The target is a putative quinol monooxygenase from Cyanophyceae, and the sequence used here may represent one domain of the protein.

Target sequence: MTVPTMHVVARIVAQAGCEEALRSALLALVEQTRQEPGCIRYDLFQNPADSTEFVTMEEWQDEAAIATHLAGEAVQSALAKCAPLLAKSPEIISYVKISA

The binding site spans a helical stretch and a neighbouring β-strand, and it combines aliphatic side chains with acidic ones. The binder is a nanobody of 125 residues.

Starting design: QVQLQESGGGLVQPGGSLRLSCAASGLTSILDVTGWFRQAPGKEREFVAMINRLLGTTDYADSVKGRFTISRDNGKNTVYLQMDSLKPEDTAVYYCAAATRFSFDSPPEDFYDSWGQGTQVTVSS

A model of the two together, with the target as the first chain:
Amino acid sequence: MTVPTMHVVARIVAQAGCEEALRSALLALVEQTRQEPGCIRYDLFQNPADSTEFVTMEEWQDEAAIATHLAGEAVQSALAKCAPLLAKSPEIISYVKISA
Amino acid sequence: QVQLQESGGGLVQPGGSLRLSCAASGLTSILDVTGWFRQAPGKEREFVAMINRLLGTTDYADSVKGRFTISRDNGKNTVYLQMDSLKPEDTAVYYCAAATRFSFDSPPEDFYDSWGQGTQVTVSS
């Protein structure tokens, strides 16, 4: 059997009034991230009932791809720009896919 | 289920050193974060240090900077707290805590999902 891909969900919450600025920064990060080797899927969602809440739903080839992404200068630069916009630290959790 | 076991606590004279260990089982994600907290009698539990597995990023409470060092043994799934230049004010029960969530920096206490039983550190002349 092949090594399973890794799935990641990140929850990012803006301070009230910072939603559009955060949205713009996250969309730019999506464009860069989709170019990375090992990025299979990287999609950004916003909660329609709470505009401050954003979620990425991600799929990565393996742990090394995730490590390269999170250690990368693009992510670190985006985090520095986004930090003053956030209500809380991003929550980044990995999951195992249990459906086909 | 994540289980954490602290060790290395004890009695030491001011100016001495101790190394605490936190052995983890059930931490299966490269995204985990491990931290040390401490609680002195009659005080609130306070942050001491943290390390994330993926990037090796560390952070420390101001009261311990330059004296304490957190590190990780990747092969043994163990996190260490080296405590040098110990003071009576460092006397506390030290707790290891972990989360199976990634954080770029020092997250708040309620970020951590799993806690050890604690190990006593006593600094007394």

Residues are numbered sequentially along each chain, with no antibody numbering scheme. All structures and effects below come from a structural model and remain unverified by experiment.

On the target, the helical part of the site includes E63, I66, A67, L70, A71, V75 and L79. Loop residues S89 and P90 lead into the strand from E91 to S94, and M6 lies on another strand. The starting nanobody uses all three CDRs: CDR1 reaches E63 and the strand, CDR2 lies against the helical surface, and CDR3 touches the helices, loop and strand. Each trial is compared with the baseline, meaning the best design so far, and substitutions always refer to the binder.

Trial 1 makes F102->N in CDR3, and predicted affinity is much lower. In the baseline, the F102 ring rests against target L70 and I92 while its backbone hydrogen-bonds to that of I92. With asparagine, the model finds no reliable binding arrangement. A small polar amide is probably a poor replacement for a ring that covers these aliphatic side chains.

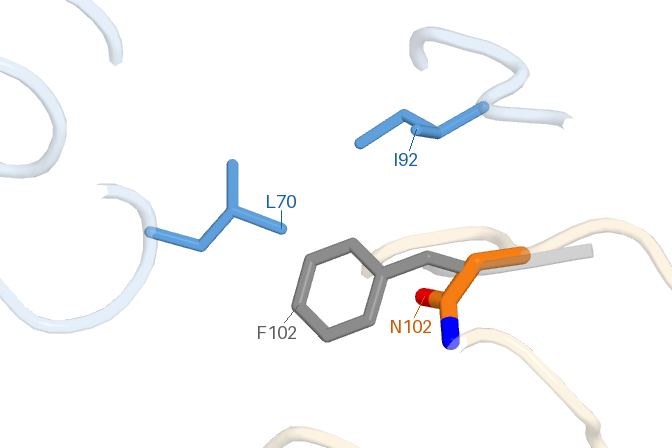
F102->N beside target L70 and I92, with the old side chain in gray, the new one in orange and target residues in blue. Dashes in these pictures mark polar contacts in a single prediction; the text goes by what most predictions agree on, which may be fewer bonds.

Trial 2, L31->T in CDR1, is predicted to be severely damaging. L31 lies along the target strand at I92, I93 and S94, whereas the threonine variant cannot be docked with confidence. Threonine is shorter, β-branched and partly polar, so it likely fails to reproduce the fit of leucine.

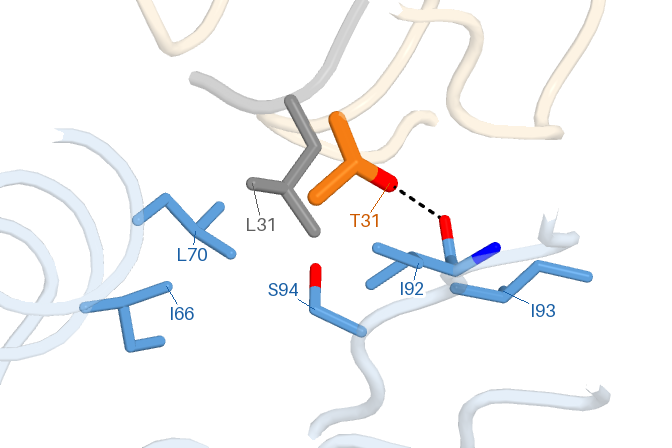
L31->T with target I66, L70, I92, I93 and S94.

In trial 3, F104->Q in CDR3 gives a far lower predicted affinity. F104 occupies a hydrophobic patch formed by target L70, V75, L79 and I92, and the variant has no well-defined bound structure. Glutamine would bring an amide among side chains that cannot hydrogen-bond to it, which may explain the loss.

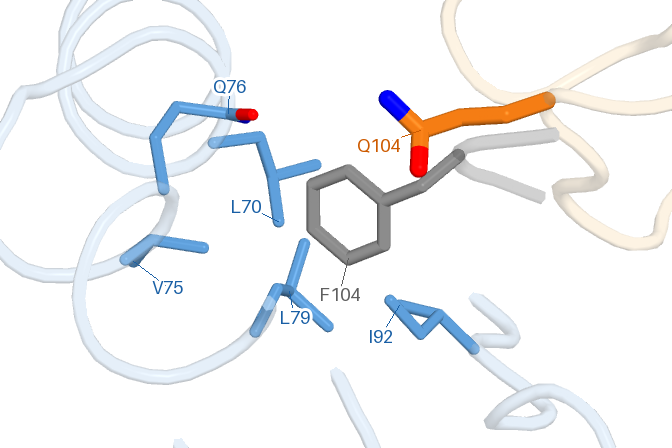
F104->Q with target L70, V75, Q76, L79 and I92.

Trial 4 tests F104->S, which is also predicted to be strongly damaging. The ring is again removed from the hydrophobic patch, and again no dependable complex emerges. Since a small and a longer polar residue both fare badly, the missing nonpolar surface seems the likeliest common cause.

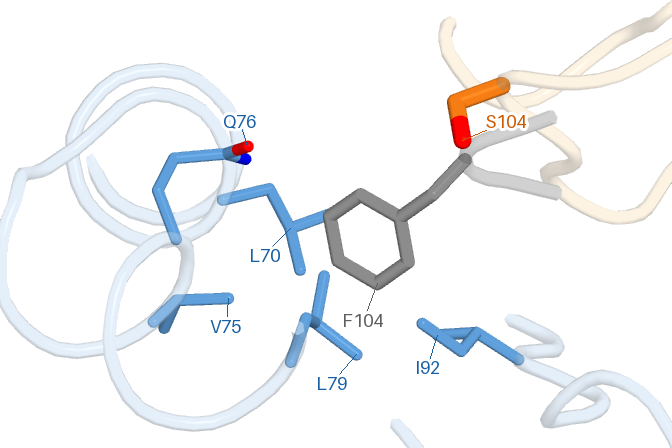
F104->S with target L70, V75, Q76, L79 and I92.

Trial 5 introduces I30->P in CDR1, and predicted affinity is higher. I30 touches target E63, and proline keeps that contact while also reaching M6. CDR2 gains contacts too, with binder L54 meeting target I66 and binder L55 meeting A67. Proline restricts the backbone and offers a compact nonpolar ring, so it may hold CDR1 in a shape that seats both loops more closely. P30 enters the baseline.

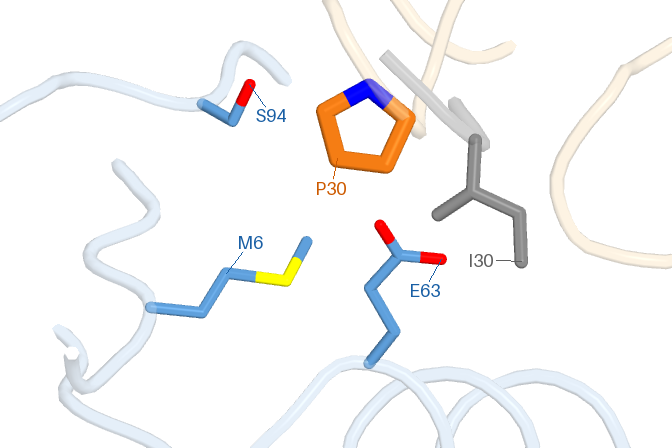
I30->P with target M6, E63 and S94.

Trial 6 combines P30->Y with F102->L, a pair predicted to be highly damaging. P30 had touched target M6 and E63, and F102 had covered L70 and I92, but the variant cannot be placed reliably. Tyrosine may be too bulky at position 30, or leucine too small at 102; the trial does not separate these possibilities.

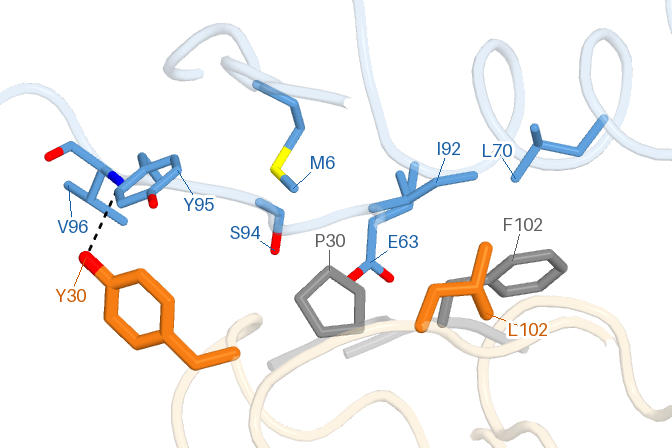
P30->Y and F102->L with target M6, E63, L70, I92, S94, Y95 and V96.

With P30->V and F104->I in trial 7, predicted affinity is much lower. The model gives no trustworthy complex to compare with the baseline contacts of P30 near target M6 and F104 on the hydrophobic patch. Both replacements are nonpolar, which suggests that shape or backbone constraint matters at one or both positions.

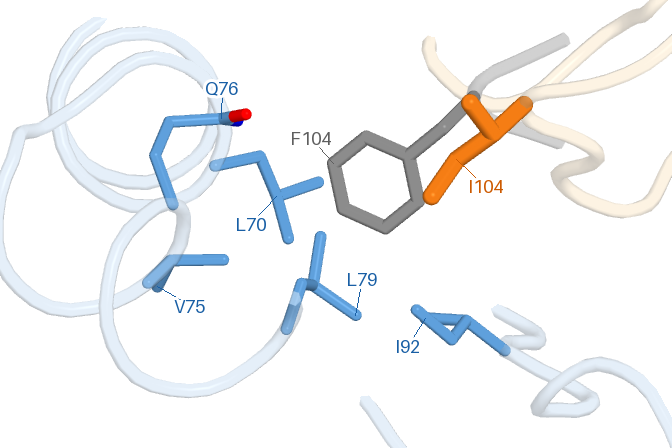
F104->I, one of the trial's two substitutions, with target L70, V75, Q76, L79 and I92.

Trial 8, R101->K in CDR3, is predicted to be tolerated, with essentially no change in affinity. Arginine forms a salt bridge with target E91 and lies against I93, while lysine retains only the I93 contact. That salt bridge therefore appears to contribute little in this setting. The baseline keeps R101.

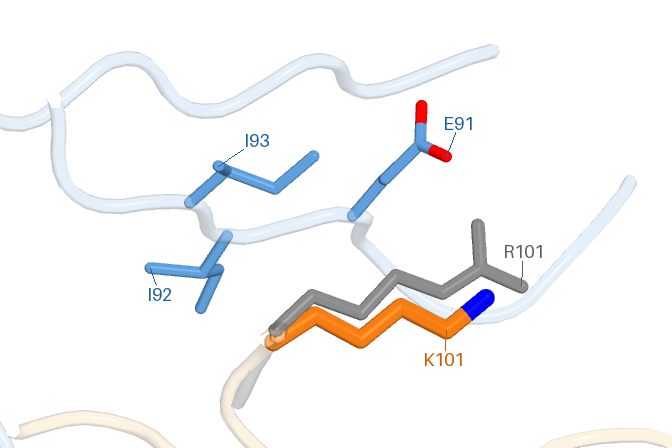
R101->K with target E91, I92 and I93.

In trial 9, L31->G is predicted to be very damaging. Glycine removes the side chain that lay against target I92, I93 and S94, and the binder's position becomes uncertain. Lost packing is a likely cause, perhaps compounded by a more flexible CDR1.

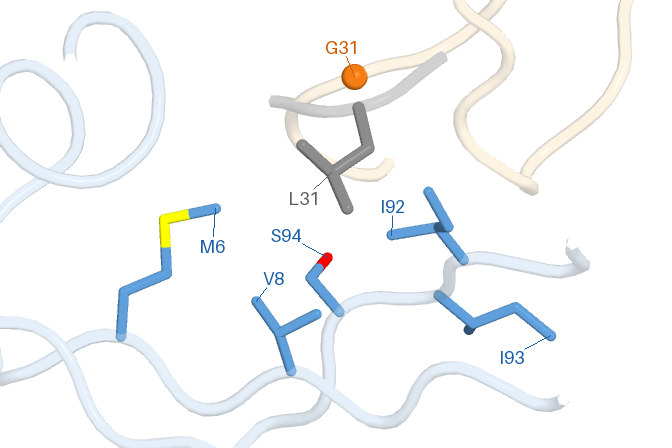
L31->G, with the variant superimposed on the earlier design's pose, beside target M6, V8, I92, I93 and S94.

Trial 10 makes T100->E in CDR3, which is predicted to be advantageous. Threonine and glutamate both only graze target I93, so the contacts do not explain the gain. An effect on loop conformation or charge distribution is possible. E100 joins P30 in the baseline.

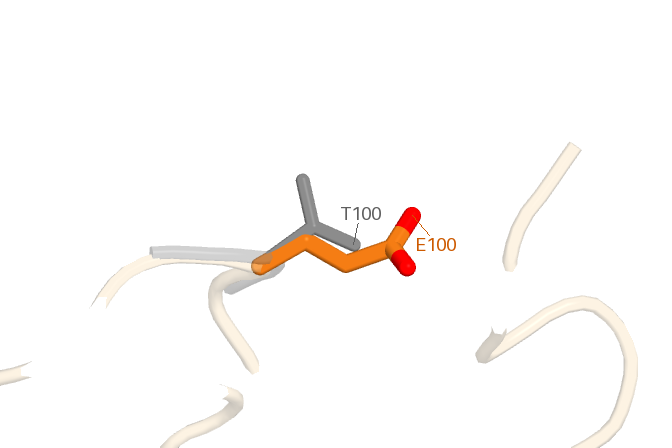
T100->E, with no target residue near enough to be drawn.

Trial 11 pairs L31->M with F104->S, and predicted affinity is lower. Methionine keeps the contacts with target I92 and S94 but loses I93, and serine makes no lasting contact where F104 had covered the hydrophobic patch. The decline is milder than for F104->S alone in trial 4, but the baseline has changed since then, so methionine cannot be credited with the difference.

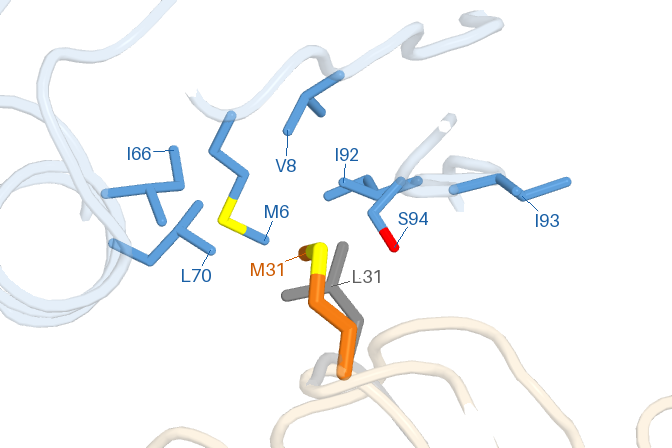
L31->M, one of the trial's two substitutions, with target M6, V8, I66, L70, I92, I93 and S94.

For trial 12, R101->K together with P107->R in CDR3, predicted affinity is higher. In the current baseline, R101 touches target I93 but no longer pairs with E91. Lysine lies against both and forms the salt bridge. Position 107 has no persistent target contact as either proline or arginine.

Other contacts shift as well. Binder S103 now hydrogen-bonds to target S89 and the backbone of P90, and the backbone of binder F104 bonds to S89. Meanwhile, F104 leaves target L70, and binder S29 loses its hydrogen bond to target S94. Replacing the proline may let CDR3 settle against the target loop. However, P107->R is not tested alone, and R101->K was neutral on an earlier baseline, so the gain belongs to the pair. Both are carried forward.

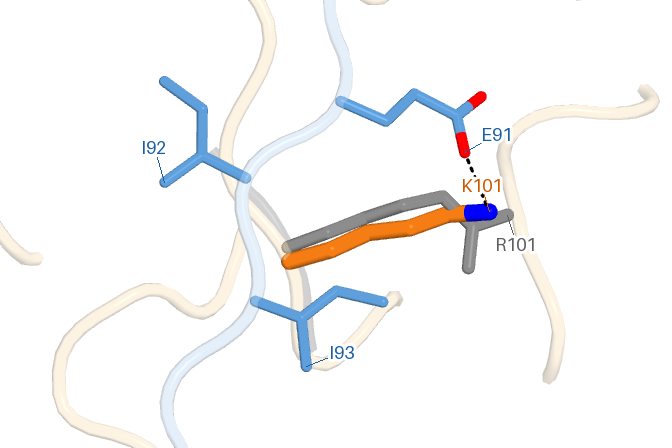
R101->K, one of the trial's two substitutions, with target E91, I92 and I93.

Trial 13 combines P30->L and F102->G, and the result is predicted to be severely damaging. L30 still touches target M6 and E63 and adds a backbone hydrogen bond to S94. G102 preserves the backbone bond to target I92 but loses the packing against L70 and I92. Elsewhere, binder L55 moves from target A71 to L70, binder F104 picks up I92, and binder F111 leaves E91. The missing ring is a plausible cause, in line with trial 1, although the loss of proline may also contribute.

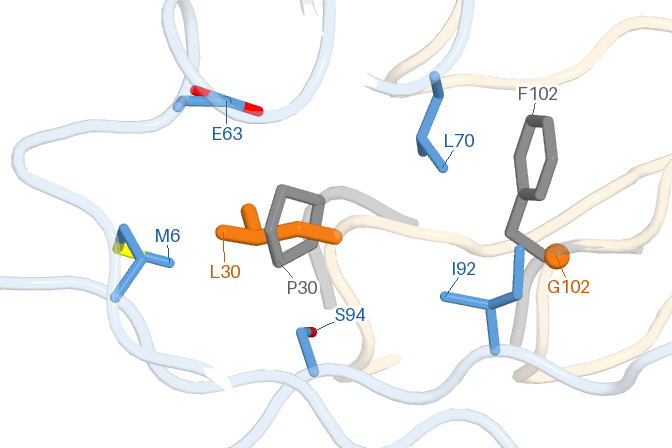
P30->L and F102->G with target M6, E63, L70, I92 and S94.

Trial 14, L31->Y, leaves predicted affinity far lower. Tyrosine keeps target I92 and S94 and reaches V8 and I66, but gives up I93. In CDR2, L54 loses target I66 and L55 loses A71. The larger ring may disturb the seating of CDR2, showing that extra contacts at one residue can come at a cost to others. With the threonine and glycine results, this points to a preference for the size and shape of leucine.

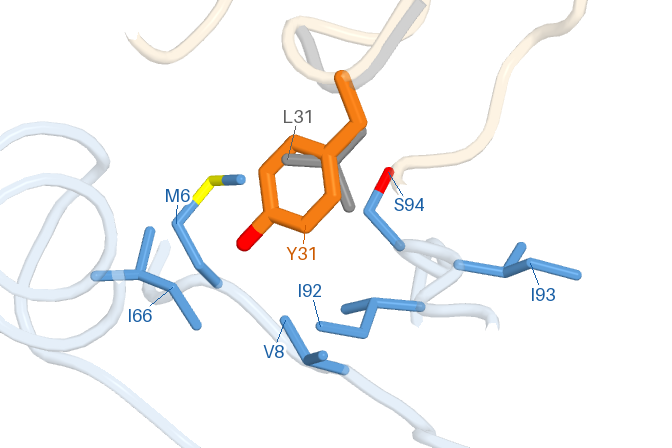
L31->Y with target M6, V8, I66, I92, I93 and S94.

In trial 15, L55->R in CDR2 and F104->M are jointly predicted to be strongly damaging. In the baseline, L55 covers target A67 and A71, and F104 rests on V75, L79 and P90 with a backbone hydrogen bond to S89. The variant has no convincing bound arrangement. Arginine would put a charge against alanines, and methionine would exchange a rigid ring for a flexible chain; either or both could be responsible.

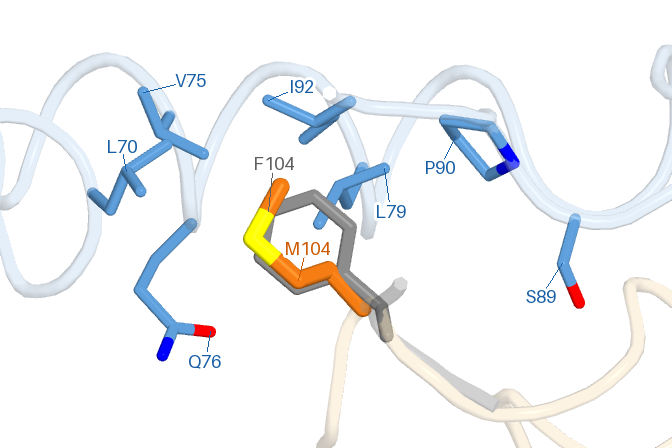
F104->M, one of the trial's two substitutions, with target L70, V75, Q76, L79, S89, P90 and I92.

Trial 16 makes L54->Q in CDR2, and predicted affinity is much lower. L54 sits against target E63, I66 and A67, whereas glutamine only brushes A64 and the nanobody docks differently. The amide probably suits this largely nonpolar helical surface poorly, which suggests that L54 helps fix the binder's orientation.

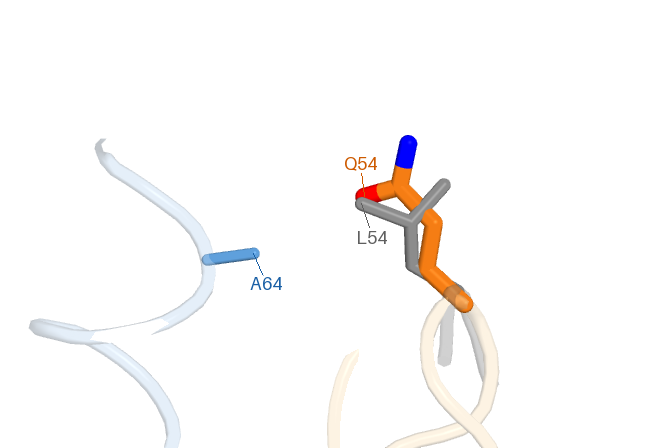
L54->Q beside target A64, with the old binder superimposed on the new pose.

The best design overall is that of trial 12, carrying I30->P, T100->E, R101->K and P107->R. Its predicted affinity is much higher than that of the starting design, and its interface is modelled with confidence.

Final design: QVQLQESGGGLVQPGGSLRLSCAASGLTSPLDVTGWFRQAPGKEREFVAMINRLLGTTDYADSVKGRFTISRDNGKNTVYLQMDSLKPEDTAVYYCAAAEKFSFDSRPEDFYDSWGQGTQVTVSS

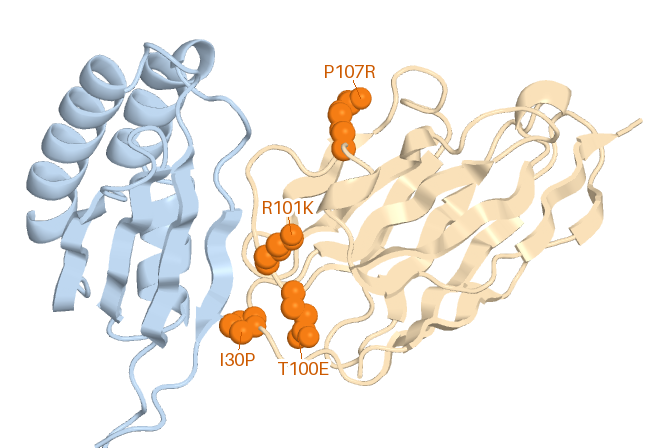
The final complex, with the target in pale blue, the binder in pale orange and the side chains that differ from the start as orange spheres.

The predictions favor a binder that covers this target's aliphatic surface with closely fitting hydrophobic side chains. The interface rests on leucine at binder position 31 against target I92 to S94, leucine at 54 against E63, I66 and A67, phenylalanine at 102 over L70 and I92, and phenylalanine at 104 over V75, L79 and P90. Leucine at 55 extends the coverage to A71, though it is never varied alone. Proline is favored over isoleucine at 30, beside target M6 and E63.

Polar contacts complete the modelled interface: the backbone of binder F102 pairs with target I92, binder residues 103 to 105 hydrogen-bond to the loop at S89 and P90, and binder K101 pairs with target E91. Glutamate at 100 is favored for reasons the contacts do not reveal, and lysine at 101 is favored in combination with arginine at 107. The predictions argue against polar replacements at 31, 54, 102 and 104, and against either removing the side chain at 31 or enlarging it to tyrosine. Nonpolar replacements for the two phenylalanines appear only in paired substitutions, all predicted to be damaging, so keeping both rings is the best-supported choice.